The binder covers two neighbouring patches on a KOW domain-containing protein from Bacillota: the exposed side of a helix, and a stretch of strands rich in basic and aromatic side chains. It is a 75-residue minibinder with three helices and an acidic N-terminal loop. Nothing here has been measured; both the structures and the effects on binding are computed.

The target, possibly a single domain of the full protein: MENWYVIQVRSGHEHQIAQSCRFRIADDILKECFIPEYKTRKKYRGQWHDVQAVLFKGYVFMISDQVDELFNELKKIPDLTKMIGKKKDIIYPLPEHEVHFLQSFSDDEHLVDMSYGFIEGDKITITRGPLMGKEGSIRKIDRHKRIAYIEVEFLNQISTVKIGLEIISKT

The starting binder: DEEDEDEDSLEEMFEDLQSMVYRYGPDDPEFQKLLAAIMRKRASGNLSPDEKQIFKELMEILLEMLAEAARARAQ

Computed backbone of the complex, before any changes:
């Protein structure tokens, strides 16, 4: 299994720092730098847009087998301290079971596809997408925003995340 | 319909733009479409003073991403 790490950044800076890391850190040190995201559709001023949103706000994911070298390279990123705040430890390993879950939930681009389902009374049934068989993790649905709020384990804690869900019918 | 209240905040709209640039680059049609929508919102003159400051800050982040991507391609 590859070693996954996360760094915690200020919300709103995930893509900026991930791009900088990809462009500035050698591939043999940083095998992959990514941000898990979920697909959804949003309406802006009367127009529908296919968009992606951050699954774990404030976190950038990294795959490396050279964590000490990675740490040294991260210190060289311009304005990194400004983006991550003043923390003693900036790199956190992700437990193997959390890596496995994320790999089962998202695609090779680390993107969680839209799920589709229907509601009968109090029961939610997922008919297509990554939530199939995971209905028990759903805590809340916002049909207007096409979002399901699900519980996942992240950094040894239970976190609630948003993913795309379209409810086709409700009875 | 004009009263659809599902519109996202400026922060969310810019996060979507950043994701598109990061994943697909600035030539992506969805990026261009969303950017045009945000620019029309700014041009409407309906932004509060706080929203104008937020817009400026978020646009600077996006422009830095575009500039860095251009520099990386030149190398």

Binder helix 1 spans both patches, from target His15 to Glu37 and Val51. Helix 2 meets target Tyr44 and His49, while helix 3 follows the target helix as far as Phe23 and Arg24. Each round is compared with the parent sequence, meaning the best design up to that point.

## Round 1: S19E

S19E is predicted to make the design a far looser binder than the parent sequence. Ser19, on binder helix 1, lies against target His15 and hydrogen-bonds to Glu37. The variant cannot be placed reliably on the target, plausibly because it brings a larger, negatively charged side chain up to that carboxylate.

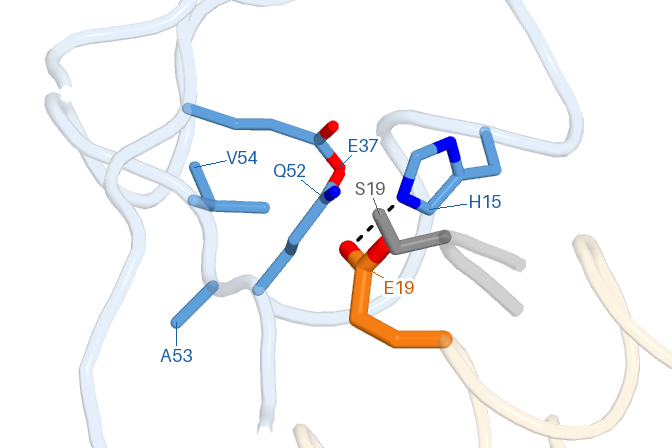
S19E, with the old side chain in gray, the new one in orange, and target residues including His15 and Glu37 in blue. Throughout, dashed lines are the polar contacts of just the one model drawn; the text goes by what most predictions agree on, which may be fewer bonds.

## Round 2: S19L

With S19L, the binder is expected to bind much less tightly. Leucine has no hydroxyl to offer target Glu37, and again no dependable complex emerges. Since a neutral replacement also fails, the site probably calls for a small hydrogen-bond donor.

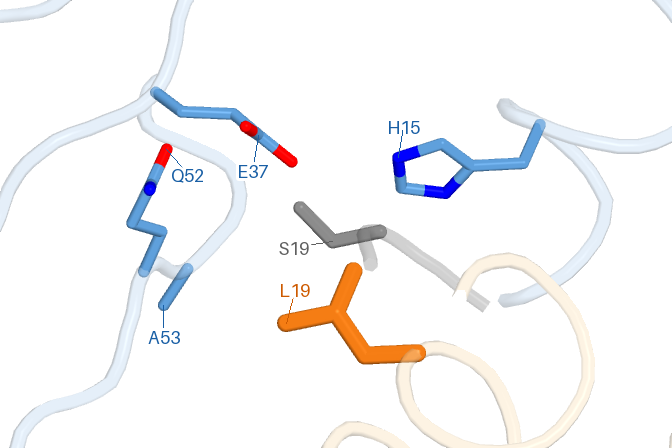
S19L beside target His15, Glu37, Gln52 and Ala53.

## Round 3: S19A, V21L and M65I

The S19A, V21L, M65I variant is predicted to bind worse, and its placement is uncertain. Alanine gives up the hydrogen bond to target Glu37. In the parent, binder Val21 only grazes target Gln19, while Met65 rests on target His15 and Gln16, where a branched isoleucine might fit differently. The three effects cannot be separated.

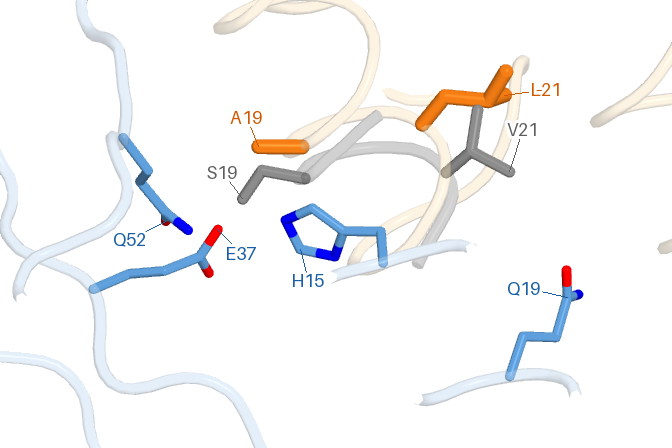
S19A and V21L with target His15, Gln19, Glu37 and Gln52.

## Round 4: Y22N

Y22N is modelled as loosening binding a great deal. Binder Tyr22 lies across target His15, Ala18, Gln19 and Arg22, hydrogen-bonding to Arg22 and the Cys33 backbone. The variant has no convincing binding mode, presumably because asparagine is too short to cover the surface under the ring.

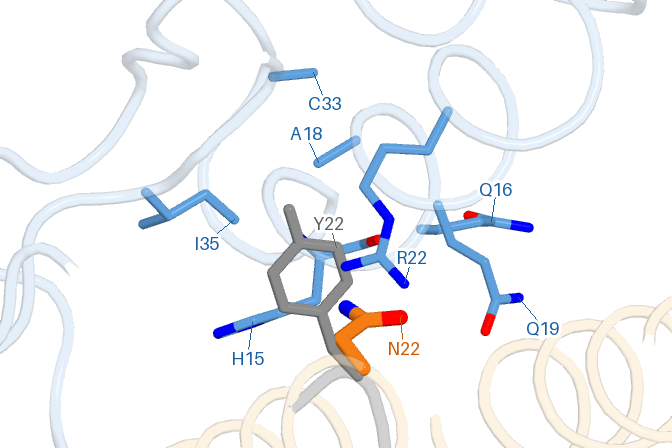
Y22N laid onto the parent's pose, with target His15, Ala18, Gln19, Arg22 and Cys33.

## Round 5: A72R

With A72R, binding is expected to be less tight. Ala72, near the end of binder helix 3, sits against target Phe23. This parent may not readily accommodate a long, charged side chain at that nonpolar contact, but the modelled complex is too uncertain to show a cause.

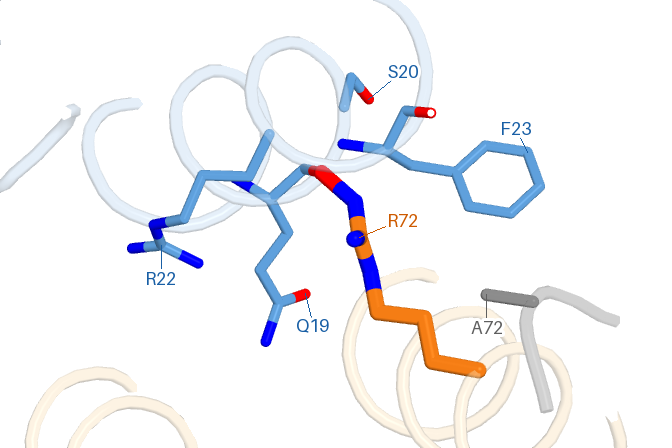
A72R near target Gln19, Ser20, Arg22 and Phe23.

## Round 6: L58Y

The L58Y variant is predicted to bind far better. Leu58, on binder helix 3, has no consistent target partner, whereas tyrosine reaches target Gly12. Glycine leaves the backbone exposed, and a flat ring seems well suited to covering it. Elsewhere, binder Arg23 gains contact with target Leu111 and binder Tyr24 with target Gln52, while Glu68 adds a hydrogen bond to target Gln19. L58Y enters the parent sequence.

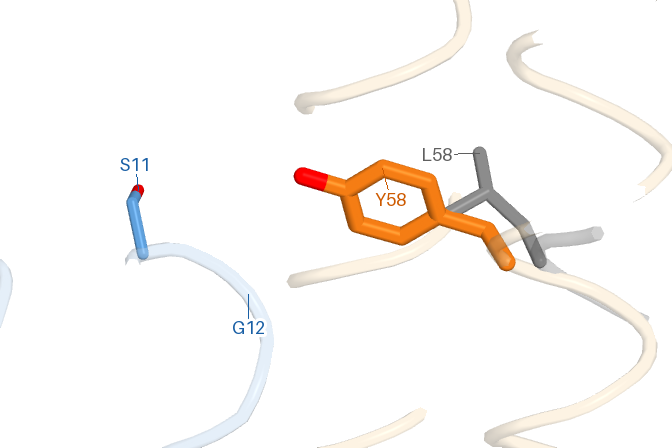
L58Y with target Ser11 and Gly12.

## Round 7: I61P

I61P is computed to give a much looser binder. Binder Ile61 nestles against target His13 and Gln16, while proline hardly reaches Gln16. Lacking an amide hydrogen, proline may also distort helix 3, which would explain why binder Met65 loses its hold on target Gln19. A few new contacts elsewhere do not compensate.

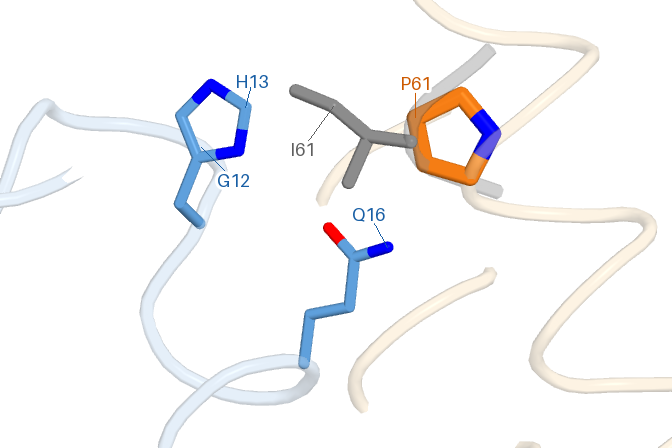
I61P beside target Gly12, His13 and Gln16.

## Round 8: A37R

With A37R, the binder is expected to bind far less tightly. Ala37, on binder helix 2, makes no lasting contact with the target, and the variant has no trustworthy placement. The contacts therefore do not explain why arginine costs so much in this parent.

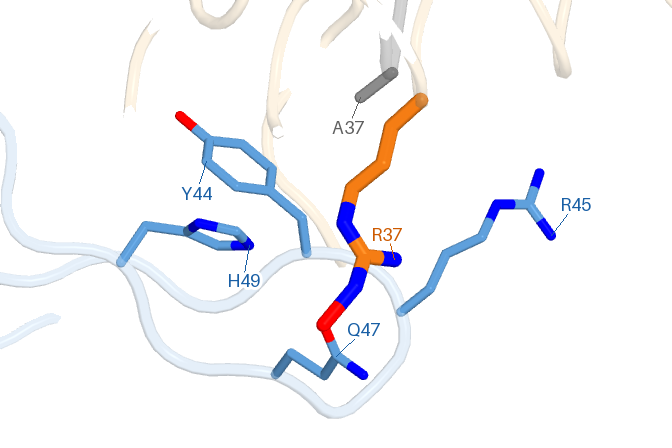
A37R near target Tyr44, Arg45, Gln47 and His49.

## Round 9: Y22Q, Y24K and E68N

The Y22Q, Y24K, E68N variant is predicted to bind far worse. Binder Gln22 still reaches target His15 and Arg22 but loses Ala18, Gln19 and Cys33. Binder Lys24 only brushes target Gln52, where the tyrosine rests in the parent. Binder Asn68 holds target Gln19 but gives up Ser20, Phe23 and the salt bridge to Arg24. Helix 1 picks up some contacts, but the combined retreat from the target helix seems to outweigh them.

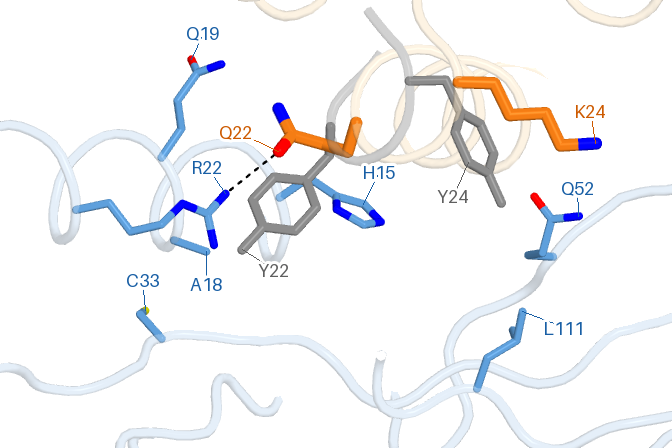
Y22Q and Y24K with target His15, Gln19, Arg22 and Gln52.

## Round 10: E30A

E30A leaves the modelled binding neither tighter nor looser. Glu30, on binder helix 2, hydrogen-bonds to target His49, and alanine drops that contact. The bond may be worth little because water can satisfy both partners. The parent sequence keeps Glu30.

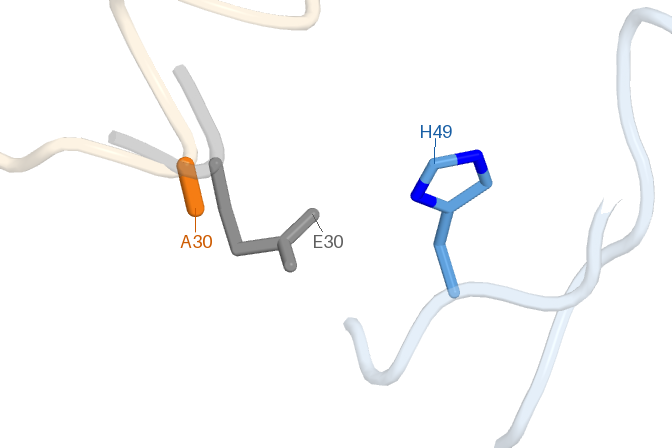
E30A opposite target His49.

## Round 11: E5D, Q18F and M65L

With E5D, Q18F and M65L, much weaker binding is expected. In the parent, binder Glu5 skims target Lys145, Gln18 touches target His15 and hydrogen-bonds to the Gly12 backbone, and Met65 spreads over target His15, Gln16 and Gln19. A bulky ring and a branched leucine might fit poorly around His15, but with no reliable complex, no single substitution can be blamed.

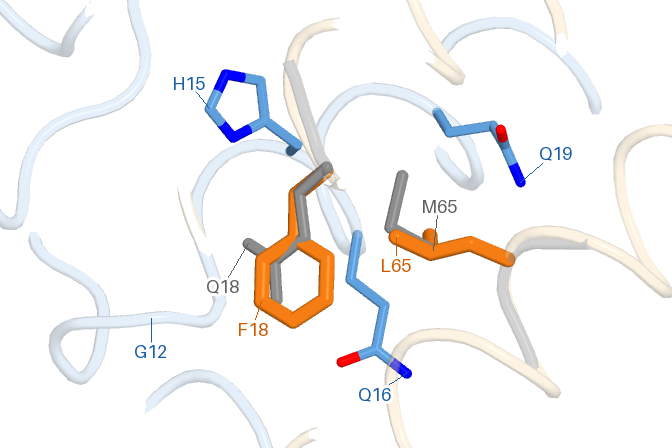
M65L and Q18F laid onto the parent's pose, with target Gly12, His15, Gln16 and Gln19.

## Round 12: Q18L

The Q18L variant is predicted to bind better. On binder helix 1, leucine stays against target His15 while giving up the hydrogen bond to Gly12. Binder Ser19 gains a bond to the backbone of target Gln52, and Tyr22 loses its bond to target Cys33. Modest nonpolar cover for the histidine ring seems to be worth more than the amide's polar contact. Q18L joins L58Y in the parent sequence.

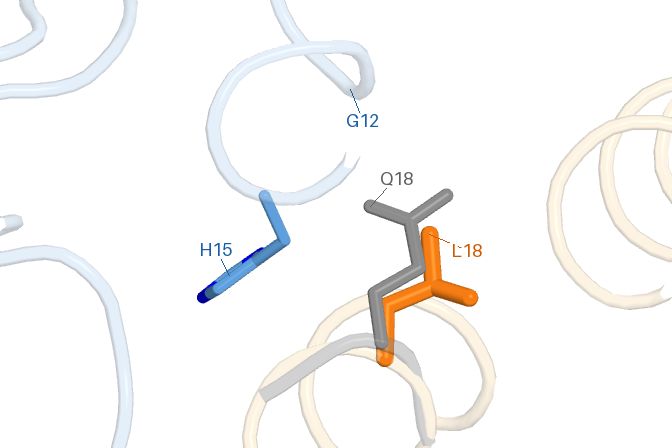
Q18L with target Gly12 and His15.

## Round 13: L18R, L34N and E68D

Together, L18R, L34N and E68D are predicted to make a far looser binder, with no well-defined position on the target. Binder Arg18 puts a charge beside target His15, Asn34 replaces a leucine lying on target Tyr44 and His49, and Asp68 shortens the side chain that reaches target Gln19, Ser20 and Arg24. Any of these could contribute.

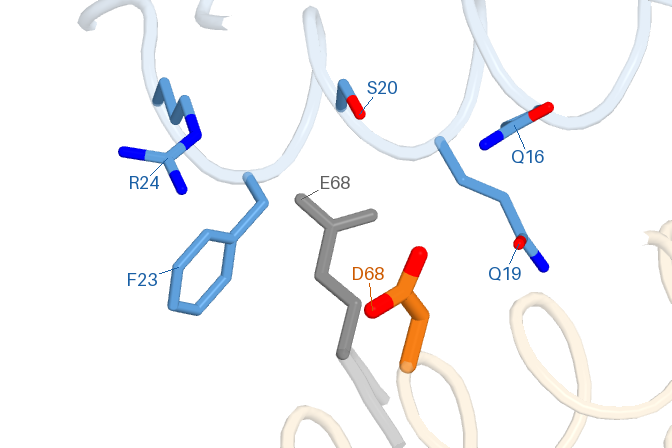
E68D near target Gln19, Ser20, Phe23 and Arg24.

## Round 14: K33R, A37R and E64K

With K33R, A37R and E64K, the binder is expected to bind more tightly. On binder helix 2, Arg33 loses the lysine's bond to the backbone of target Trp48 and most of its contact with His49, while Arg37 settles on target Tyr44. On helix 3, Glu64 scarcely meets target Gln16, but Lys64 forms a salt bridge with target Asp79, despite the nearby Lys82. Binder Asp6 also engages target Lys42, Lys43 and Arg146, as some older contacts with Lys42 and Tyr44 lapse.

The Asp79 salt bridge is an attractive explanation, but it is not tested alone. Given round 8, the effect of A37R apparently depends on the surrounding sequence. All three substitutions are carried forward.

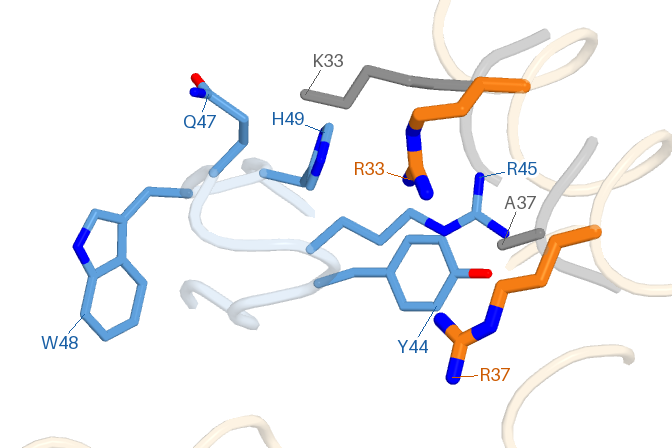
K33R and A37R with target Tyr44, Arg45, Trp48 and His49.

## Round 15: D4N

The D4N variant is predicted to bind about equally well. In the binder's N-terminal loop, Asp4 only just reaches target Lys43, and asparagine lies more fully against it. Closer contact may offset the lost charge, or the loop may be too mobile to matter here. Asp4 stays.

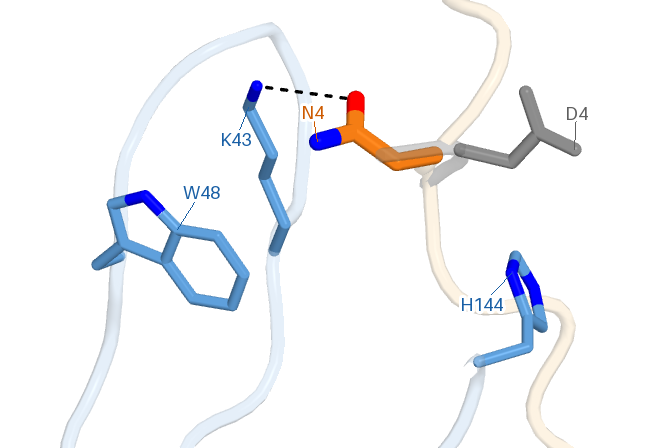
D4N near target Lys43, Trp48 and His144.

## Round 16: R37Q

R37Q neither tightens nor loosens the computed binding. Binder Arg37 leans on target Tyr44, whereas glutamine hydrogen-bonds to that residue's backbone and to target His49. Binder Met13 and Asp16 regain contact with Tyr44 and binder Arg33 bonds to target Gln47, but Asp6 loses its partners. It looks like an even trade, and the parent sequence retains Arg37.

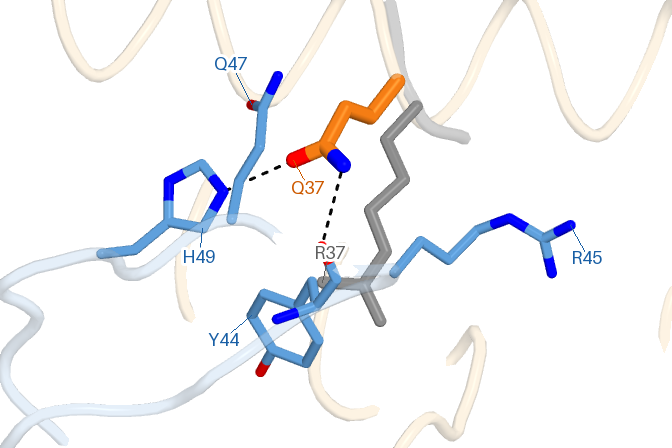
R37Q with target Tyr44, Arg45, Gln47 and His49.

## Round 17: A72R

With A72R, the current parent is expected to bind about as tightly as before. Binder Arg72 keeps the contact with target Phe23 and adds a hydrogen bond to its backbone, while Glu68 loses its bond to target Gln19. The same substitution is unfavourable in round 5, so perhaps a better-anchored interface tolerates it more easily. Ala72 remains.

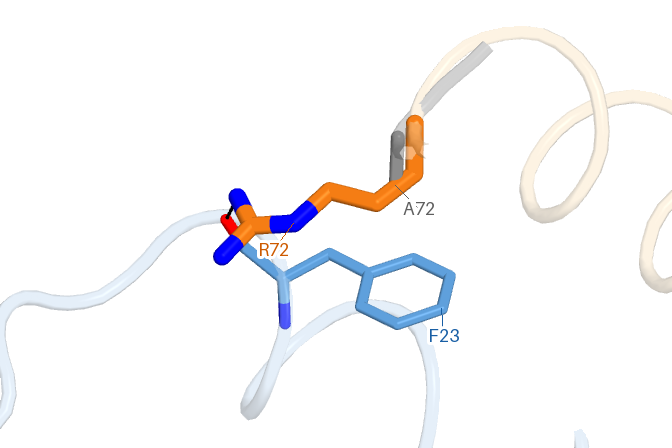
A72R beside target Phe23.

## What the target wants

The best design carries Q18L, K33R, A37R, L58Y and E64K. It has a confidently modelled interface and is predicted to bind far better than the starting binder.

Its sequence: DEEDEDEDSLEEMFEDLLSMVYRYGPDDPEFQRLLARIMRKRASGNLSPDEKQIFKEYMEILLKMLAEAARARAQ

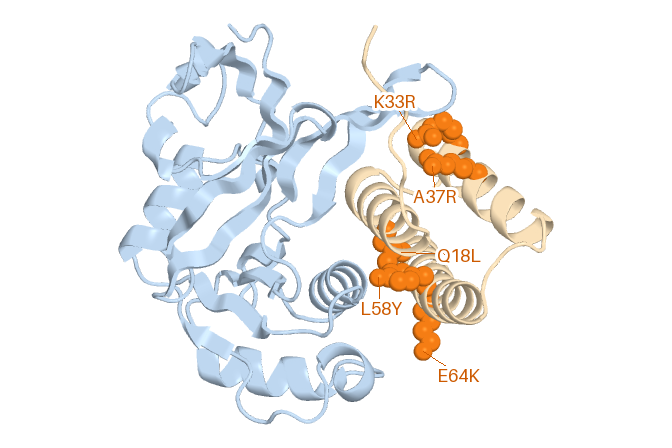
The whole final complex, with the target in pale blue, the binder in pale orange, and side chains that differ from the start as orange spheres.

The predictions favour close coverage of the target helix and the loop before it. That means binder tyrosines at 22, across target His15, Ala18 and Gln19, and at 58, over target Gly12, with leucine at 18 and isoleucine at 61 alongside. Position 19 does best as serine, small and able to hydrogen-bond to target Glu37. Binder Met65 and Glu68 also appear worth keeping, although they are changed only in combinations.

Around this centre, the favoured design pairs opposite charges: binder Asp8 and Asp16 with target Lys42, Glu15 with target Lys57, Arg23 with target Glu37, Lys64 with target Asp79, and Glu68 with target Arg24. Binder positions 4 and 30 tolerate the substitutions tried, while arginine at 37 or 72 depends on context. The predictions argue against a larger or acidic side chain at 19, a short polar replacement for Tyr22, and proline at 61 within helix 3.